An arginine with a long, positively charged side chain stands out from a helix of the target, the putative transcriptional regulator Nlp from Gammaproteobacteria. Small and hydrophobic residues lie beside it, with a glutamate-rich stretch nearby. The binder is a 125-residue nanobody. Every structure and binding change here comes from computer prediction, not laboratory measurement.

Target: MADLDWHNAKIIAELRMKAQKSLRQLSEENELSPNTLAQALQRPYPKAERIIAAAIGVSPQTIWPSRYNTDGSTSRRKGKRSIAKSNPDYIAIEYKGGKK

Starting nanobody: QVQLVESGGGSVQAGGSLRLSCAASGSIDTILTMGWFRQAPGKEREGVAALNTVFDRTYYANSVKGRFTVSLDNAKNTVYLQMNSLKPEDTALYYCAAATIVRRSRFLESTVKYWGQGTQVTVSA

Folding the sequences together gives this model.
């Protein structure tokens, strides 16, 4: 399963070939910190995986088959990094009304 | 490839309501933004409402805020536009639109990759 995941170098190369962007550039275009999308190379990060995969023109499970069930739903996380401290409302959703 | 099929258009008197539907099929995993544009006769097509499916953000044109609501049913891959308190000025051909990128909170026509065929909404006085 993990053997079928694209190597990180392939992901970076495909992004350059298909979208003419680095992961840093793609992160900034999505109003994320420059290193945010690169975290998907390290561990499961479904939102970042969708952004990278869409820029390349494939589904996230094409790039990371090990992270998804056969029906396309996400599988359990690669390793334990979900820190559920006493702050369960950590997810921040930002909406700027379409103006900078 | 992605196909978008709209339904729910029709004629209604001012003050009435309609719900538009747009079912997506094909390579839908690559769709990051879905929304609605409209074009009245003799006017340029304008954005109406949109949903950013990655960050769950919505956008509405000022002319429809408080009257229109965009929503998504992930199980059916269908985006809806609930249109309440309709006015004659809402008369237009309504298009479902989808994009494979997420650049800003607004849904710009220049970023649209897939269009539906359009469904007519007519609001009589």
């Amino acid at each position: 399963m993990a053997d079928l995941d694209w190597h990180n170098a392939k992901i970076i190369a495909e992004l350059r070939m298909k979208a003419q962007k680095s992961l840093r550039q793609l992160s900034e275009e999505n109003e994320l910190s420059p290193n945010t999308l690169a975290q998907a190379l390290q561990r499961p990060y479904p939102k970042a995986e969708r952004i990278i995969a869409a820029a390349i023109g494939v589904s996230p499970q094409t790039i990371w088959p090990s992270r998804y069930n056969t029906d396309g739903s996400t599988s359990r996380r690669k390793g334990k990094r979900s820190i559920a401290k006493s702050n369960p409302d950590y997810i921040a959703i930002e909406y700027k009304g379409g103006k900078k | 490839q992605v196909q978008l099929v709209e339904s729910g258009g029709g004629s209604v008197q001012a003050g009435g309501s309609l719900r538009l539907s747009c079912a997506a099929s094909g390579s839908i995993d690559t769709i990051l933004t879905m929304g609605w544009f409209r074009q009245a006769p003799g006017k340029e097509r304008e954005g109406v409402a949109a949903l950013n499916t990655v960050f769950d953000r919505t956008y509405y044109a000022n002319s429809v805020k408080g009257r229109f609501t965009v929503s998504l049913d992930n199980a059916k891959n269908t985006v809806y536009l609930q249109m309440n308190s309709l006015k004659p000025e809402d008369t237009a051909l309504y298009y479902c639109a989808a994009a494979t990128i997420v650049r800003r909170s607004r849904f710009l026509e220049s970023t649209v990759k897939y269009w539906g065929q359009g469904t007519q909404v007519t609001v009589s006085a």

Numbering runs sequentially along each chain, following no antibody scheme. Swapped residues belong to the binder, and the residues they touch belong to the target. Each candidate is built on and compared with the baseline, the best design so far.

How would L32->R change engagement with the target? This CDR1 leucine rests against R50, I51 and A54. Predicted engagement weakens, and no reliable pose emerges. Arginine probably suits neither the hydrophobic patch nor the positive charge of R50.

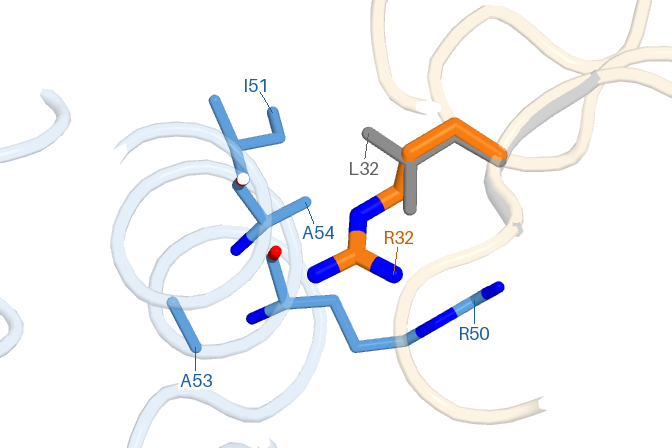
L32->R near target R50, I51 and A54, with the old side chain gray, the new one orange and target residues blue, as in all close-ups. Dashes in these pictures mark polar contacts in a single prediction; the text goes by what most predictions agree on, which may be fewer bonds.

Would L32->D/Y59->I disrupt binding? The leucine covers that same patch, while Y59 in CDR2 has no steady partner. Yes, predicted binding suffers, and the placement is uncertain. Aspartate could complement R50, but burying a charge may cost more; the Y59 swap could also contribute.

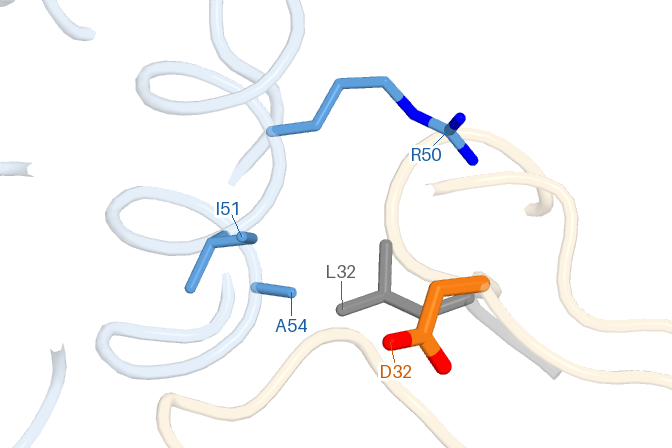
L32->D near target R50, I51 and A54.

Is T53->S/A99->T/T100->N expected to enhance or reduce affinity? T53 in CDR2 hydrogen-bonds to R50; in CDR3, A99 has no steady contact and T100 grazes A54. The set is expected to be enhancing and becomes the baseline. S53 keeps the R50 bonds, T99 stays unengaged, and N100 lies against A54, hydrogen-bonding to its backbone. As the pose shifts, binder I101 gains E29, while binder V54 and F55 lose target I51 and L32, respectively. The asparagine's bond may help, but no swap is tested alone.

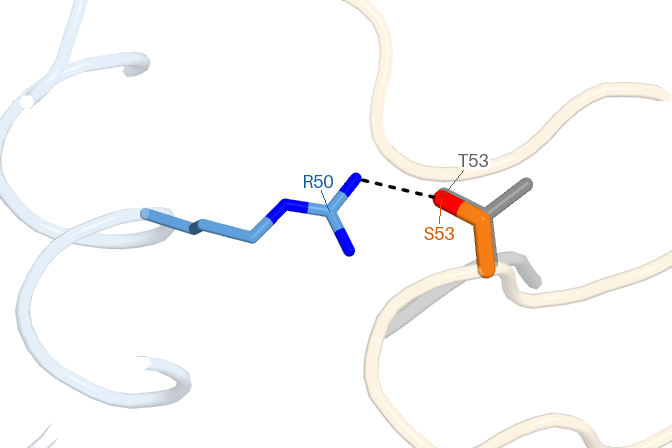
T53->S beside target R50.

How would F55->K change engagement? This CDR2 phenylalanine leans on K47. Modelled engagement weakens, leaving no dependable pose. Lysine likely trades a useful nonpolar surface for repulsion from K47.

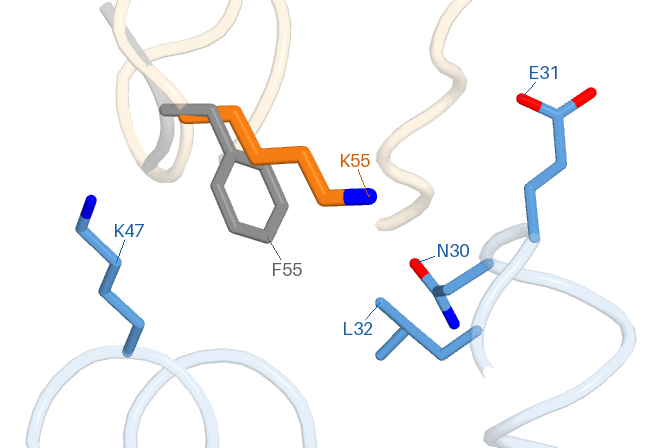
F55->K near target N30, E31, L32 and K47.

Would I31->T/S105->R disrupt binding? I31 in CDR1 brushes R50, and S105 in CDR3 brushes E31. No, predicted binding looks undisturbed, and the baseline stays. T31 has no steady partner, and R105 only skims E31 and I93, forming no salt bridge. Binder F55 regains target L32 in a shifted pose.

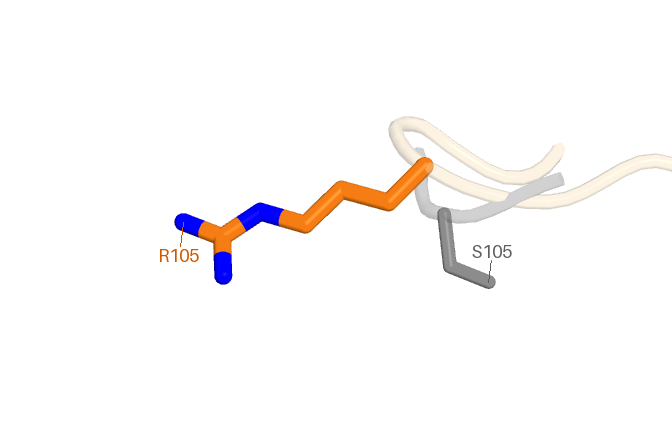
S105->R, with no target residue near enough to draw.

Should S105->T raise or lower affinity? The serine makes only glancing contact with E31. It is expected to do neither, so serine stays. In a shifted pose, threonine hydrogen-bonds to E31 through both backbone and side chain; these contacts do not explain the lack of gain.

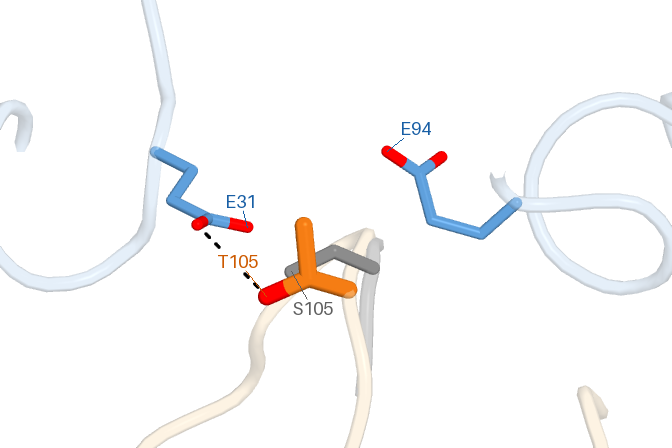
S105->T near target E31 and E94.

How would V102->L/R104->E change engagement? In CDR3, V102 sits against N30 and I51, with its backbone bonded to N30, and the R104 backbone bonds to E31. Predicted engagement weakens sharply, with no trustworthy pose. Leucine may crowd a snug spot, or glutamate may repel E31; the two effects cannot be separated.

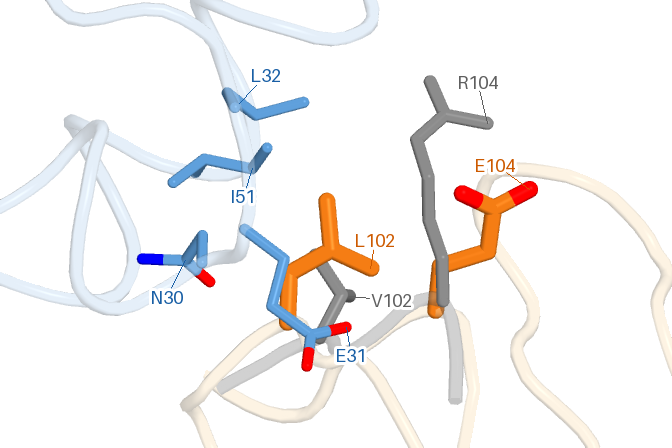
V102->L/R104->E near target N30, E31, L32 and I51.

Would F107->W/T111->R disrupt binding? Neither CDR3 residue has a steady partner. No, predicted binding improves, and both swaps carry forward. W107 stays unengaged, while R111 forms a salt bridge with E29. The pose shifts, and binder F55 meets target L32. The charge pairing is a plausible cause, though tryptophan could help indirectly.

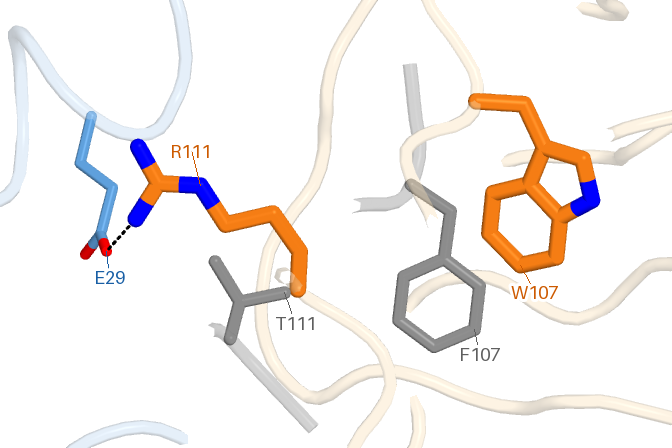
F107->W/T111->R with target E29.

Is I101->Y expected to enhance or reduce affinity? This CDR3 isoleucine lies against E29. Neither is expected, and isoleucine stays. Tyrosine keeps the contact and adds a hydrogen bond to E29, but the shifted pose loses the R111 salt bridge and the S105 backbone bond to E31. Gain and losses may cancel.

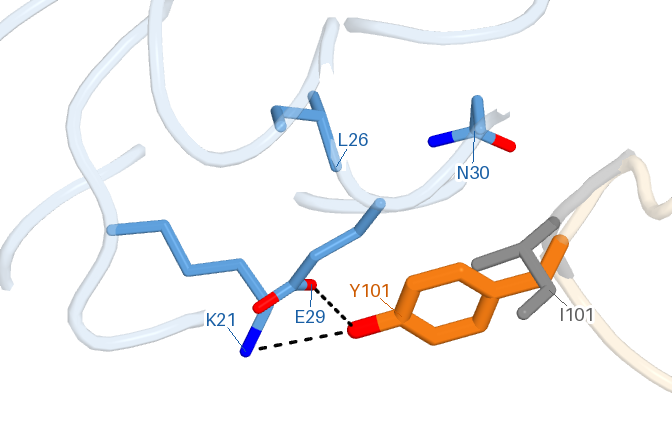
I101->Y among target K21, L26, E29 and N30.

How would S105->Y change engagement? In this baseline, the serine hydrogen-bonds to E31 through backbone and side chain. Modelled engagement weakens. The pose moves, and tyrosine merely grazes E31 and Y90. Its rigid ring probably cannot put a hydroxyl where serine or threonine can.

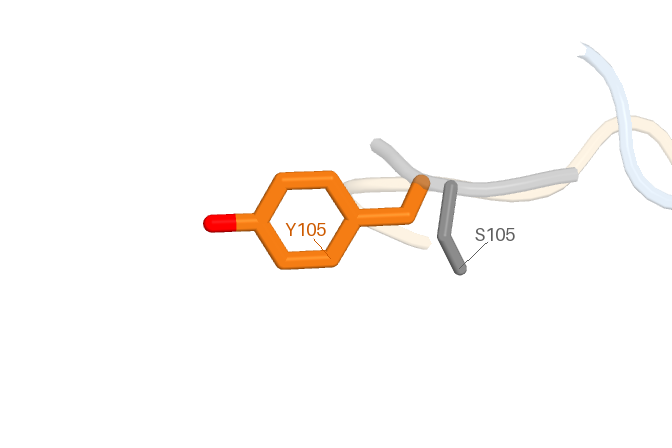
S105->Y, with no target residue near enough to draw.

Would T30->F disrupt binding? This CDR1 threonine rests on G57, in a target loop. Yes, predicted binding declines. Phenylalanine reaches both G57 and V58, and binder V102 gains I51 as the pose shifts. The added contacts leave the decline unexplained.

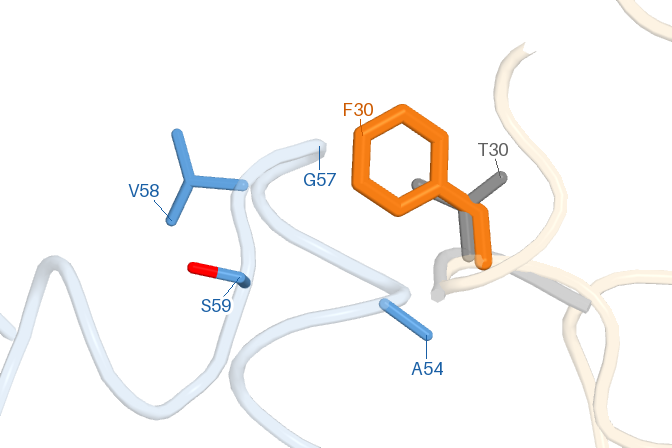
T30->F near target A54, G57, V58 and S59.

Should R103->S raise or lower affinity? This CDR3 arginine lies against E31 and forms a salt bridge with it. The swap is expected to raise affinity and joins the baseline. Serine hardly reaches E31, but in the shifted pose binder V102 meets I51, and R111 exchanges its E29 salt bridge for a hydrogen bond to that residue's backbone. A smaller side chain may let the loop settle better.

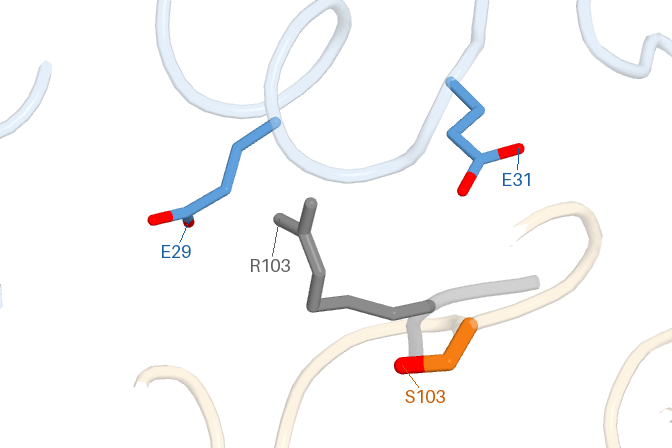
R103->S near target E29 and E31.

How would R57->S/R104->K change engagement? R57 in CDR2 skims D89, and R104 rests on E31. Predicted engagement strengthens, making this the baseline. S57 has no steady partner, while K104 stays against E31 and adds a backbone hydrogen bond to it. Binder V54 regains I51 as the pose adjusts. Lysine preserves a positive charge by the glutamate, but either swap could be responsible.

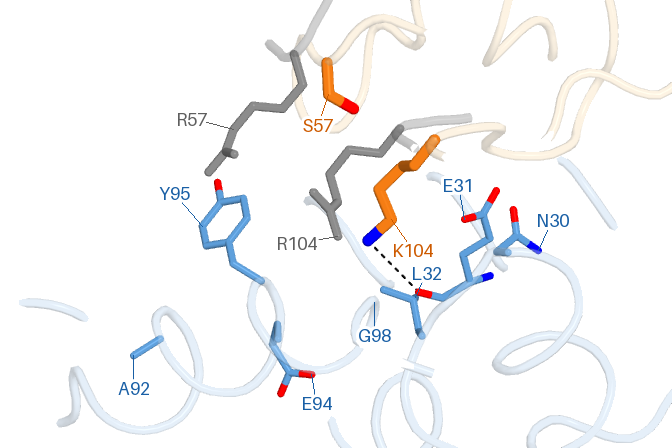
R57->S/R104->K with target residues including N30, E31, L32 and Y95.

Would L32->I disrupt binding? The binder's leucine now covers I51 and A54. Yes, predicted binding worsens. Isoleucine touches R50 and A54 but misses I51. In the shifted pose, the binder's I31 backbone bonds to R50, while its V54 backbone lets go of K47. Shape apparently matters here along with hydrophobicity.

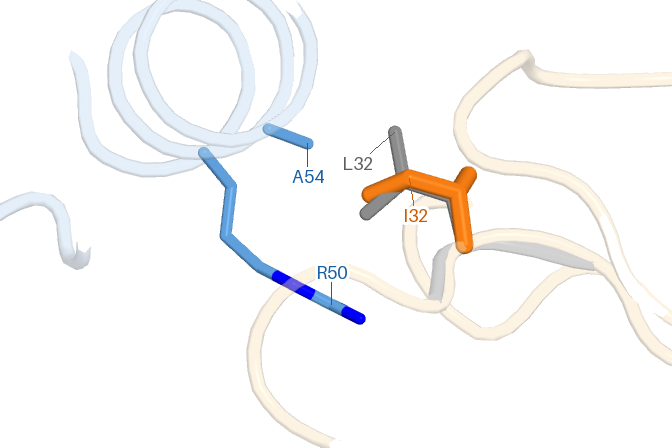
L32->I near target R50 and A54.

Is T30->S expected to enhance or reduce affinity? The threonine now touches A54 and G57. Neither is expected, so it stays. Serine keeps A54 and loses G57, suggesting that the methyl group is dispensable.

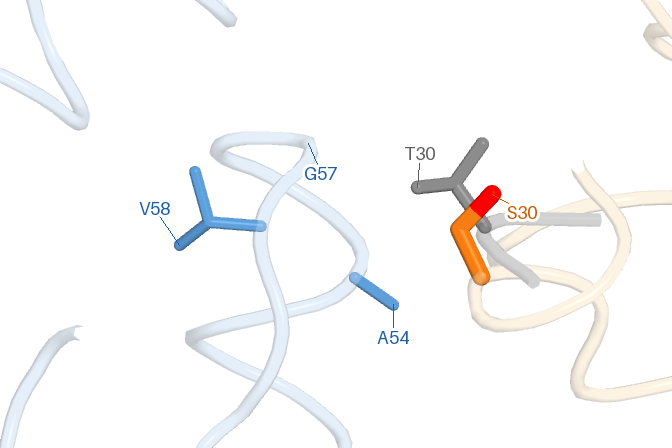
T30->S near target A54, G57 and V58.

How would V54->T/S103->D change engagement? V54 in CDR2 nestles against K47 and I51, with its backbone bonded to K47, while S103 grazes E31. Modelled engagement falls steeply. T54 keeps K47 but loses I51 and hydrogen-bonds to R50, as binder S53 loses both of its R50 bonds. D103 has no steady partner. The new hydroxyl may compete for R50, and aspartate may be repelled by the nearby glutamates.

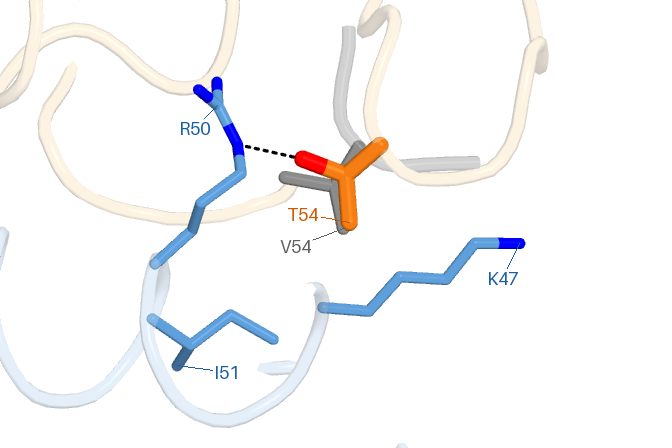
V54->T near target K47, R50 and I51.

Would N100->F/I101->L/S105->P disrupt binding? N100 bonds to the A54 backbone, I101 lies on E29 and N30, and S105 bonds to E31. Yes, predicted binding is badly disrupted, with no credible pose. Phenylalanine lacks asparagine's amide, leucine changes the packing shape, and proline has neither a hydroxyl nor a backbone NH. Any of these could contribute.

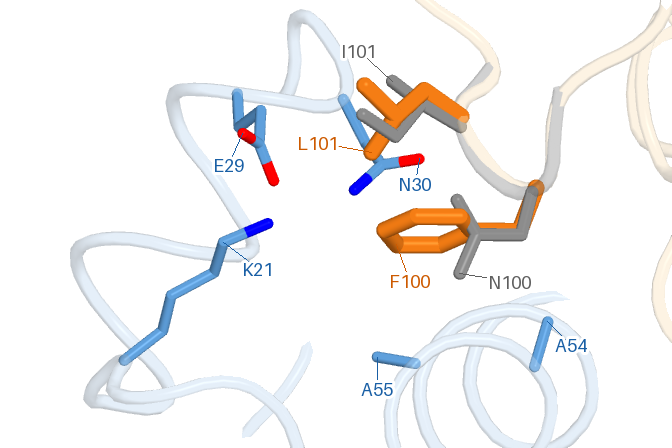
N100->F/I101->L near target E29, N30, A54 and A55.

Should T30->V/K104->H raise or lower affinity? T30 touches A54 and G57, while K104 rests on E31 and bonds to it through the backbone. The pair is expected to lower affinity. In a shifted pose, V30 keeps only G57, while H104 preserves both E31 contacts. Losing the threonine's hydroxyl may matter, as may histidine's mostly neutral charge.

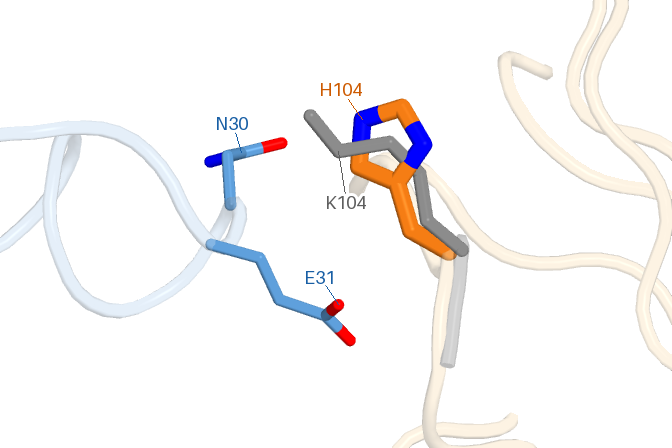
K104->H near target N30 and E31.

The best design overall carries T53->S/R57->S/A99->T/T100->N/R103->S/R104->K/F107->W/T111->R. It is predicted to bind far better than the starting nanobody, with a confidently modelled interface.

Final nanobody: QVQLVESGGGSVQAGGSLRLSCAASGSIDTILTMGWFRQAPGKEREGVAALNSVFDSTYYANSVKGRFTVSLDNAKNTVYLQMNSLKPEDTALYYCAATNIVSKSRWLESRVKYWGQGTQVTVSA

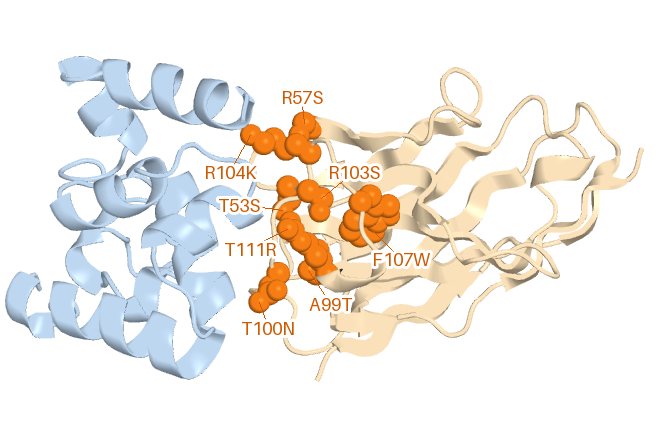
The final complex, with the target pale blue, the binder pale orange and the changed side chains as orange spheres.

Along the target helix bearing K47, R50, I51 and A54, the predictions favor closely fitted nonpolar side chains: the binder's L32, V54, F55 and V102. Small polar residues complete this surface, with binder S53 bonding to R50, N100 bonding to the A54 backbone, and threonine or serine at binder position 30.

Along the target's E29, N30 and E31, the models favor a CDR3 rich in hydrogen bonds, many through the backbone of binder V102, K104, S105 and R106. Isoleucine or tyrosine serves at binder position 101, and a small hydroxyl suits 105. Positive side chains at 104, 106 and 111 complement the glutamates, yet serine beats arginine at 103, so a salt bridge is not automatically a gain.

The predictions argue against charge or isoleucine at binder position 32, lysine at 55, and aromatic rings at 30 or 105. Acidic residues at 103 or 104, threonine at 54 and proline at 105 also look risky, though each appears only alongside other swaps.